Variants of a minibinder against ribose 5-phosphate isomerase B

The target was ribose 5-phosphate isomerase B from Eubacteriales, with this sequence: MIAIGADHGGYKLKEEIKKYFEENNIDYEDYGTYSEERTDYPIYAKKVAEAMVTGNADKGILICRSGYGMTVVANKFKGVRAASVTSVAYAKSAKADDDINLLTLSGDNTTIKEAIEMINAWLETEFKGGRYKERLDMLEKIENENMK

The starting minibinder was: HKYSPKDFRYYVDKELKIVLKLSREEREEFKARAREIRKEVAKKHLGENGHKYVRHPPEEDDDEVDENGFTRQQRLRFYYEYYKAAYEWLLEQQ

Predicted structure:
């Protein structure tokens, strides 16, 4: 199950992605925003990250104008690995190498076609494991030492 | 009984306190179980495949009946019962 969220800058792209998920039987839950009214991106990044921490969602998608603020907020949550991606190749690498579990997108610079291609690549790519898992174990140690 | 978002938020906050202390493996086990609990609770309170039709936590200003025919109170009860059941399972693992 995918948790999805956006501020007003990502709202339209979020709604288009939801339509794609419904048409393709991809389970999701929408944490807002629910209109184009101006709002603050940390609200929705927090909700999506909390859904992933509580186990209500396996993966997250966050959308704002650039995607960068969403990434910063989401990475404050233990066990969340968020990355901003701008190509299919980067979406594949994010999953394969780093087991990225929260994808952030730019509402300004991403078409629905590009978003779908990147999301599908991210969902379809397997984490490599092996020595890449060893690096995630080191990341988890950093989290345990610096996040209470 | 009339449900509000505070009712399910109570259990979300309790879950967070436990889950943040779990190992990665324990979190993955909980996530898998919570997904199954969600389906079971949705079936009970929303009907067959109800988990596919209720896709956002209700807010104070949500419509009384959504596009799929579920009232705000049905949706609030679903989220309450889901988070409560997930928390209770999690507590049993401690």
């Amino acid at each position: 199950m995918i948790a999805i969220g956006a501020d007003h800058g990502g709202y339209k792209l979020k709604e288009e992605i939801k339509k794609y998920f419904e048409e393709n039987n991809i389970d999701y839950e929408d944490y807002g925003t629910y209109s184009e009214e101006r709002t603050d991106y940390p609200i929705y990044a927090k909700k999506v990250a909390e859904a992933m921490v509580t186990g209500n969602a396996d993966k997250g998608i966050l959308i704002c104008r650039s995607g960068y603020g969403m990434t910063v907020v989401a990475n404050k949550f233990k066990g969340v690995r968020a990355a901003s991606v701008t190509s299919v190749a980067y979406a594949k690498s994010a999953k394969a190498d780093d087991d990225i579990n929260l994808l952030t997108l730019s509402g300004d610079n991403t078409t629905i076609k590009e978003a779908i291609e990147m999301i599908n690549a991210w969902l379809e790519t397997e984490f490599k494991g092996g020595r890449y898992k060893e690096r995630l174990d080191m990341l988890e140690k950093i989290e345990n030492e610096n996040m209470k | 009984h009339k449900y509000s978002p505070k009712d399910f938020r109570y259990y979300v906050d309790k879950e967070l306190k436990i889950v943040l202390k779990l190992s990665r493996e324990e979190r993955e086990e909980f996530k898998a179980r919570a997904r199954e609990i969600r389906k079971e609770v949705a079936k009970k309170h929303l009907g067959e495949n109800g988990h596919k039709y209720v896709r956002h936590p209700p807010e104070e200003d949500d419509d009384e009946v959504d596009e799929n025919g579920f009232t705000r109170q049905q949706r609030l009860r679903f989220y309450y019962e889901y988070y409560k059941a997930a928390y209770e399972w999690l507590l049993e693992q401690q």

All structures and changes in binding described here were computed, and none was measured.

The first variant, Y83H, replaced a tyrosine on the binder's third helix that hydrogen-bonded to target N56. Computed binding stayed about level, and the starting design remained the running best. H83 found no lasting partner, and binder P57 and Y79 stopped packing against target E29. The tyrosine's hydrogen bond seemed dispensable on its own.

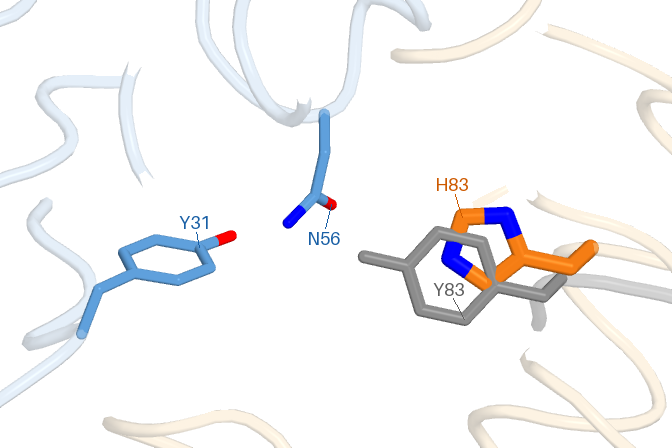
Y83H near target Y31 and N56, with the old side chain gray, the new one orange and target residues blue. In every panel, a dashed line is a polar contact in that particular model; some don't hold up in repeat predictions, and the text doesn't count them.

Y79H+Y83F changed two third-helix tyrosines: Y79 lay against target E29 and hydrogen-bonded to it, while Y83 bonded to target N56. The pair was predicted to weaken binding. The binder could not be placed reliably on the target. Since position 83 had tolerated histidine, Y79H was the likelier cause, although neither swap was tested alone.

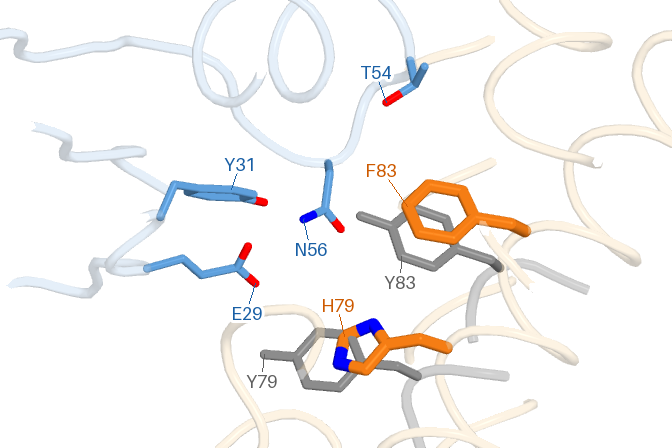
Y79H+Y83F with target E29, Y31, T54 and N56.

On the second helix, R35H replaced an arginine that formed a salt bridge with target D58. The swap was predicted to be tolerated, without displacing the running best. H35 made no persistent contact, and binder R9 and R27 came near the like charges of target K46 and K78, respectively. The bridge apparently added little, as often happens when water competes for charged groups.

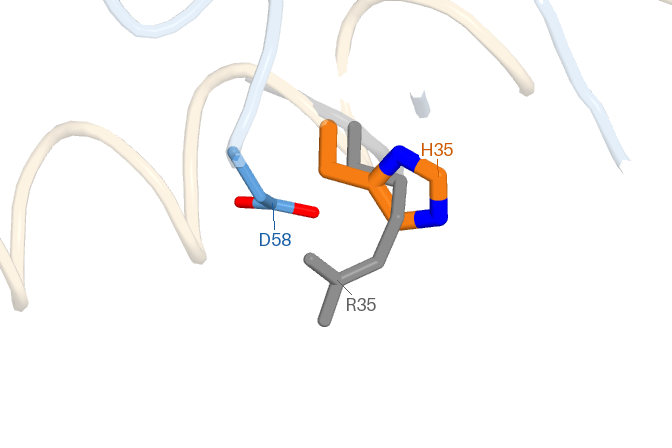
R35H beside target D58.

L16M+R38A altered a first-helix leucine that rested on target E50, V53 and T54, and a second-helix arginine that touched target M1, paired with E29 and hydrogen-bonded to N56. Computed binding went down sharply, and no dependable model of the complex emerged. Alanine has neither the reach nor the charge to hold those partners together, which could explain the loss, but the methionine may have contributed too.

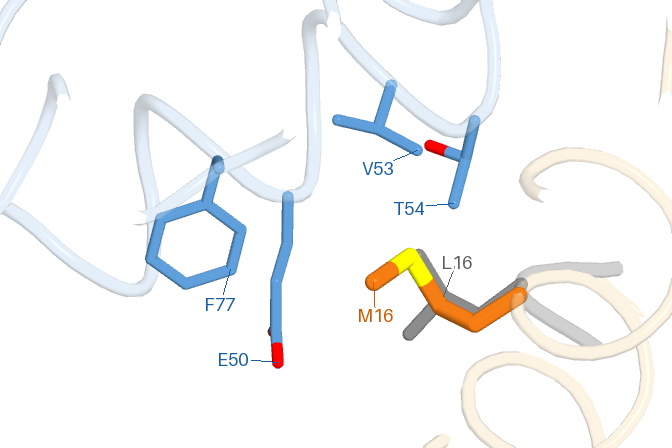
L16M with target E50, V53, T54 and F77.

E15W put tryptophan in place of a first-helix glutamate that only grazed target T54. This variant came out behind in the prediction. Its placement was uncertain, so no contacts explained the result, though a bulky ring may have been hard to accommodate at the edge of the interface.

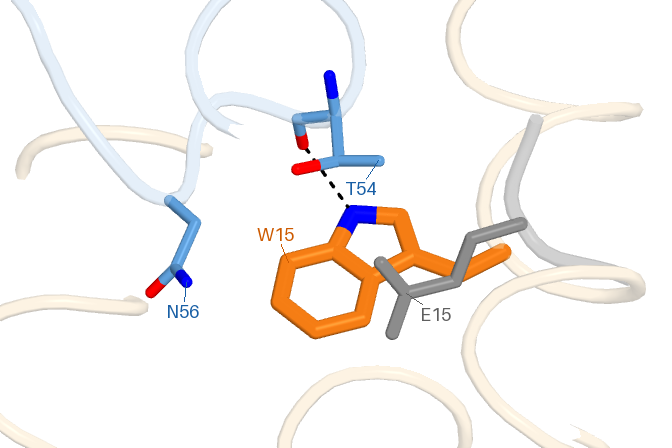
E15W near target T54 and N56.

In A34Q+R55K, the second-helix alanine had just brushed target G55. The loop arginine had lain against target Y28, hydrogen-bonded to its backbone, and made a main-chain bond with target D30. Together the swaps were predicted to be damaging, and the binding arrangement became unclear. Lysine keeps the charge but lacks arginine's flat, hydrogen-bonding guanidinium group, while glutamine might have crowded the target glycine. Either could have mattered.

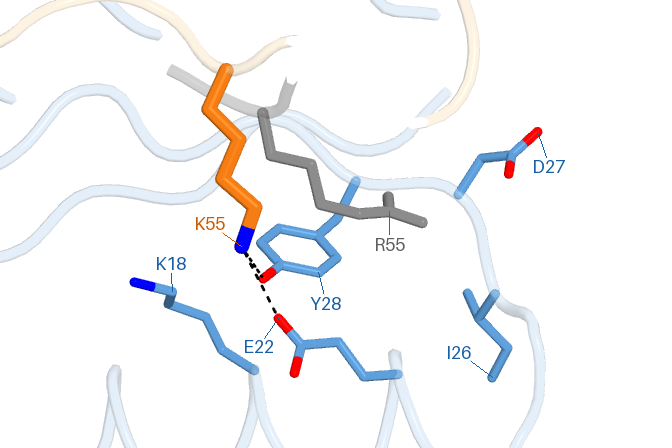
R55K with target K18, E22, I26, D27 and Y28.

R55A changed only that loop arginine, the partner of target Y28 and D30. Computed binding fell, again without a trustworthy pose. Alanine can still form main-chain hydrogen bonds, so the result suggested that the arginine side chain itself helped seat the loop.

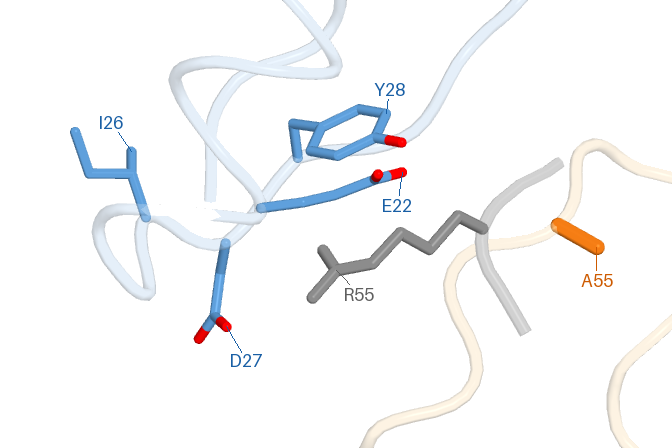
R55A with target E22, I26, D27 and Y28.

Y82F removed the hydroxyl from a third-helix tyrosine that both packed against target N56 and hydrogen-bonded to it. Predicted binding was essentially unchanged, and the swap was not kept. F82 still leaned on N56, while binder R9 approached the like charge of target K46. The ring appeared sufficient here without its hydroxyl.

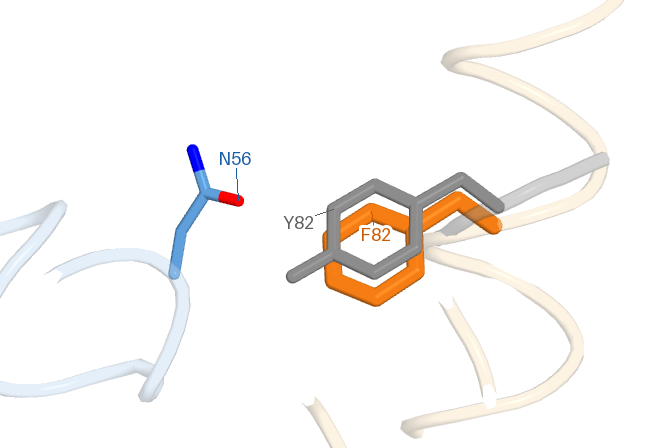
Y82F beside target N56.

L20Y exchanged a first-helix leucine that touched target V53 and hydrogen-bonded through its backbone to target K78. The swap was predicted to strengthen binding, and this variant became the running best. Y20 kept both contacts, packed against target K78 and K148, and added a hydrogen bond to the K78 backbone. Binder R24 also settled against target E140. The longer, polar-tipped side chain probably used more of this surface, enough to outweigh binder R9 and R27 lying near target lysines.

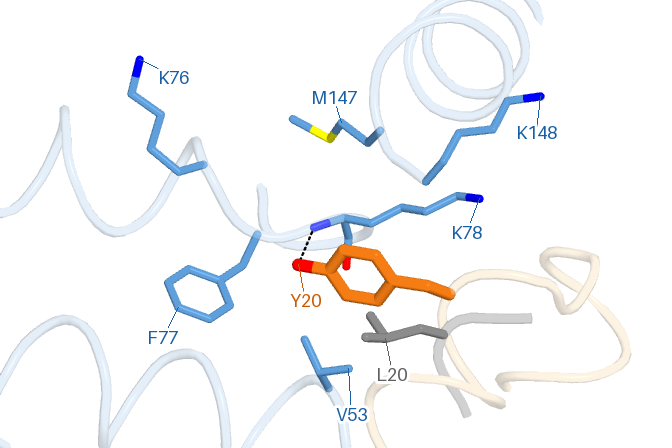
L20Y among target V53, K76, F77, K78, M147 and K148.

Y20R+P57N replaced that tyrosine, with its contacts to target V53, K78 and K148, along with a loop proline that sat against target E29 and Y31. The pair came out ahead in the prediction, and both swaps were carried forward. R20 retained only the backbone bond to K78. N57 stayed against Y31 and used its backbone to bond with target D30 and Y34, and binder E60 gained a salt bridge to target K47. A few contacts lapsed, including the hydrogen bond from binder Y82 to target N56. Replacing proline frees a backbone NH, so a better-seated loop was a plausible explanation, though the swaps were not separated.

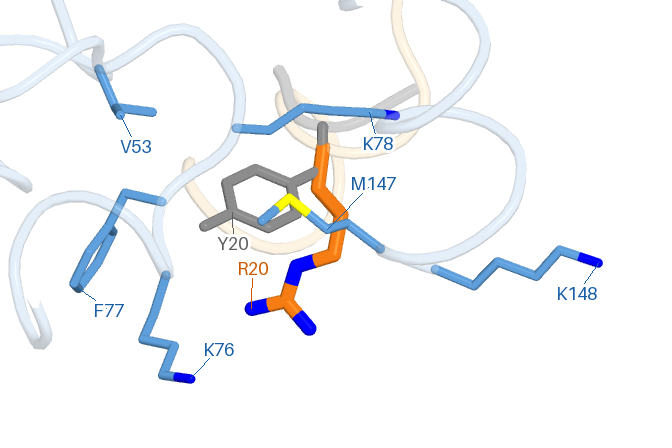
Y20R among target V53, K76, F77, K78, M147 and K148.

R38H+V54Y changed the arginine that held target E29 and N56, and a loop valine that skimmed target Y28 and E29. The variant fell far behind the running best in the prediction and had no well-defined pose. Histidine is shorter than arginine and mostly uncharged. Both variants lacking R38 had now suffered large computed losses, suggesting an anchoring role, but each carried a second swap, and tyrosine might have been too large at position 54.

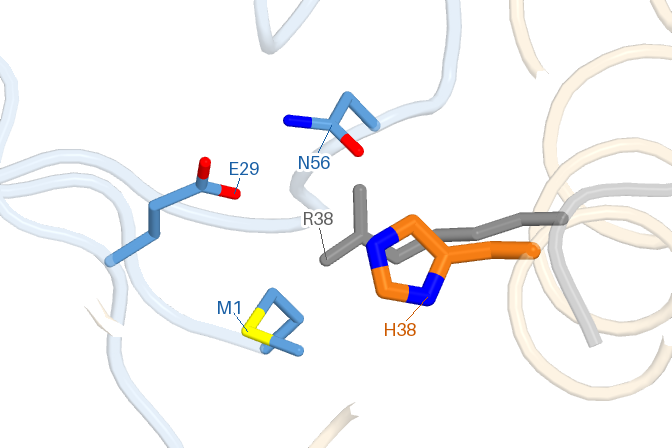
R38H with target M1, E29 and N56.

R35D+E60D involved two salt bridges, from second-helix R35 to target D58 and from loop E60 to target K47. It was predicted to weaken binding. D60 preserved its bridge, whereas D35 had no stable partner. Binder R24 and Y83 lost packing against target E140 and T54, although binder R55 gained a bridge to target D27. Given the earlier tolerance of histidine at position 35, placing a negative charge near D58 may have cost more than simply losing the bridge.

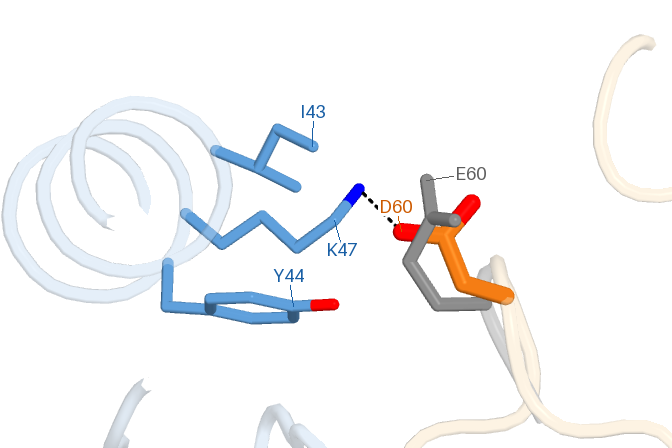
E60D with target I43, Y44 and K47.

E59D+E67K changed two loop glutamates. Binder E59 had paired with target K47, and binder E67 had paired with target K18 while lying near the like charge of target E15. Computed binding went down. K67 found a new salt bridge with target E22, but D59 lost its hold and binder E60 no longer packed against K47. The shorter aspartate may have lacked the reach, though reversing the charge at position 67 could also have been responsible.

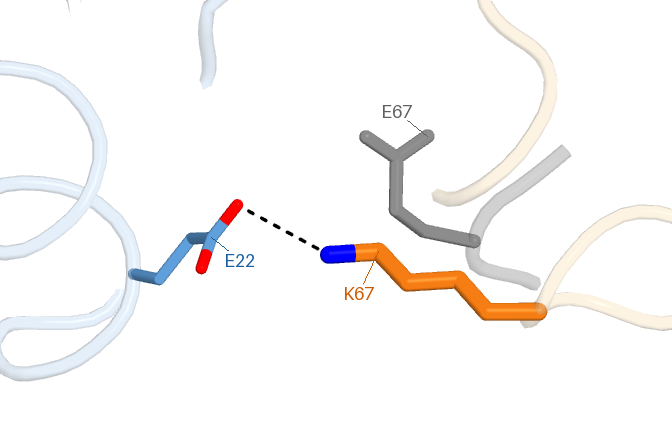
E67K near target E22, with the old binder laid onto the new pose.

K52M+D61E swapped loop residues in only marginal contact with target D27 and Y34, respectively. The combination was predicted to be damaging. M52 remained at the fringe of D27, and E61 had no regular partner. Binder R55 lost its hydrogen bond to the target Y28 backbone, but packing was gained elsewhere and some like-charge approaches disappeared, so the contacts did not clearly explain the result.

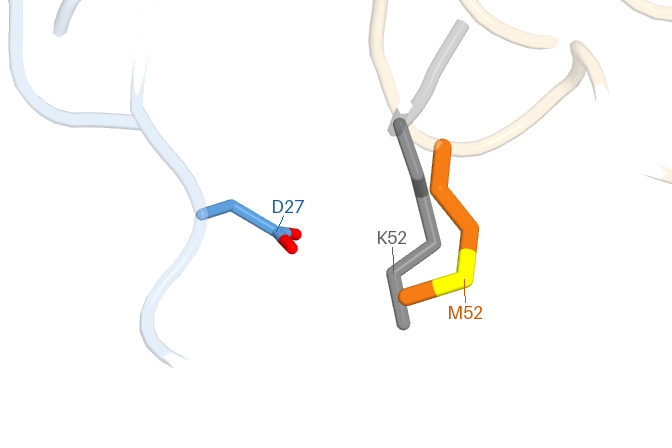
K52M beside target D27.

L16Y+F30N replaced two hydrophobic residues, first-helix L16 against target E50 and second-helix F30 against target T54. Predicted binding dropped steeply, and the binder's position could no longer be assigned with confidence. Asparagine would offer much less nonpolar surface to T54, while tyrosine might have crowded the leucine's site. Their shares of the loss remained unknown.

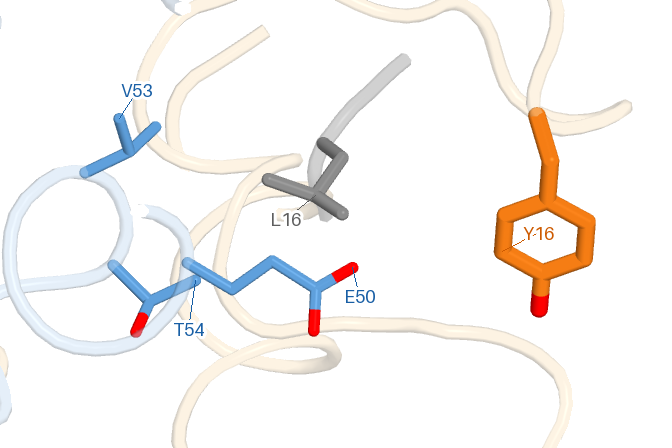
L16Y with target E50, V53 and T54, the variant laid onto the earlier design's pose.

V54L+Y82F changed the loop valine that lightly touched target Y28 and E29, and the third-helix tyrosine that by then only brushed target T54, G55 and N56. The pair was predicted to be advantageous and became the running best. L54 packed against E29 and made a main-chain bond with target D30, while F82 rested on G55 and N56. Binder E15 and R24 gained contacts with target T54 and L136, respectively. The earlier neutrality of Y82F hinted that leucine's extra reach mattered, but that comparison came from a different background.

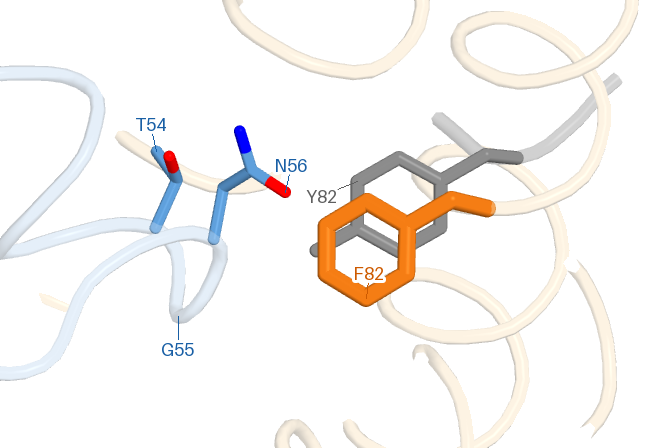
Y82F with target T54, G55 and N56.

That variant was the overall best and came out far ahead of the start in the prediction. It carried L20R+V54L+P57N+Y82F relative to the starting sequence: HKYSPKDFRYYVDKELKIVRKLSREEREEFKARAREIRKEVAKKHLGENGHKYLRHNPEEDDDEVDENGFTRQQRLRFYYEFYKAAYEWLLEQQ

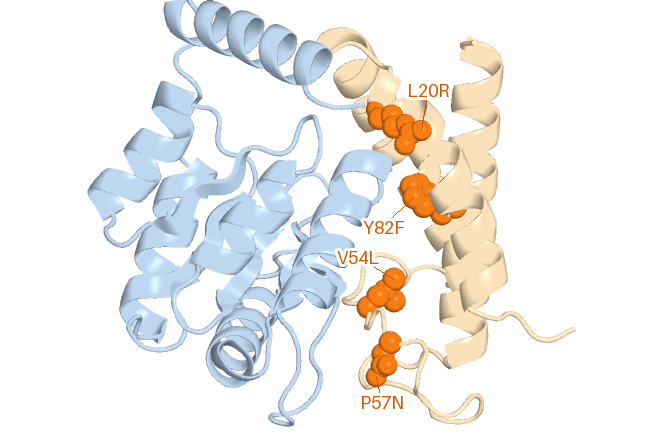
The whole final complex, with the target pale blue, the binder pale orange and side chains that differ from the start as orange spheres.

The predictions favored a binder that covered target E50 and T54 through N56 with nonpolar side chains and met the surrounding acids with arginines. In the confidently modelled final complex, binder L16, F30, A34, F82 and Y83 supplied that cover, with no hydroxyl needed at position 82. Binder R38 and Y79 held target E29, apparently calling for a long cation and an aromatic hydrogen-bond donor. Binder R9, R24, R27 and R35 paired with target E50, D137, E143 and D58, respectively, although the D58 bridge had seemed expendable. At binder position 20, tyrosine and arginine each appeared in favored designs and could reach target K148.

Along the target's Y28 to D30 strand, the predictions favored a binder loop able to make backbone hydrogen bonds, with leucine at 54, arginine at 55 and asparagine at 57. The exact pairing was less certain, since binder Y53, L54 and H56 carried the loop's contacts in the final model. Single swaps argued against tryptophan at binder position 15 and alanine at 55. Paired swaps argued, more tentatively, against shortening R38, disturbing L16 and F30, replacing Y79 with histidine, altering the loop's charged residues, or placing an acid opposite target D58.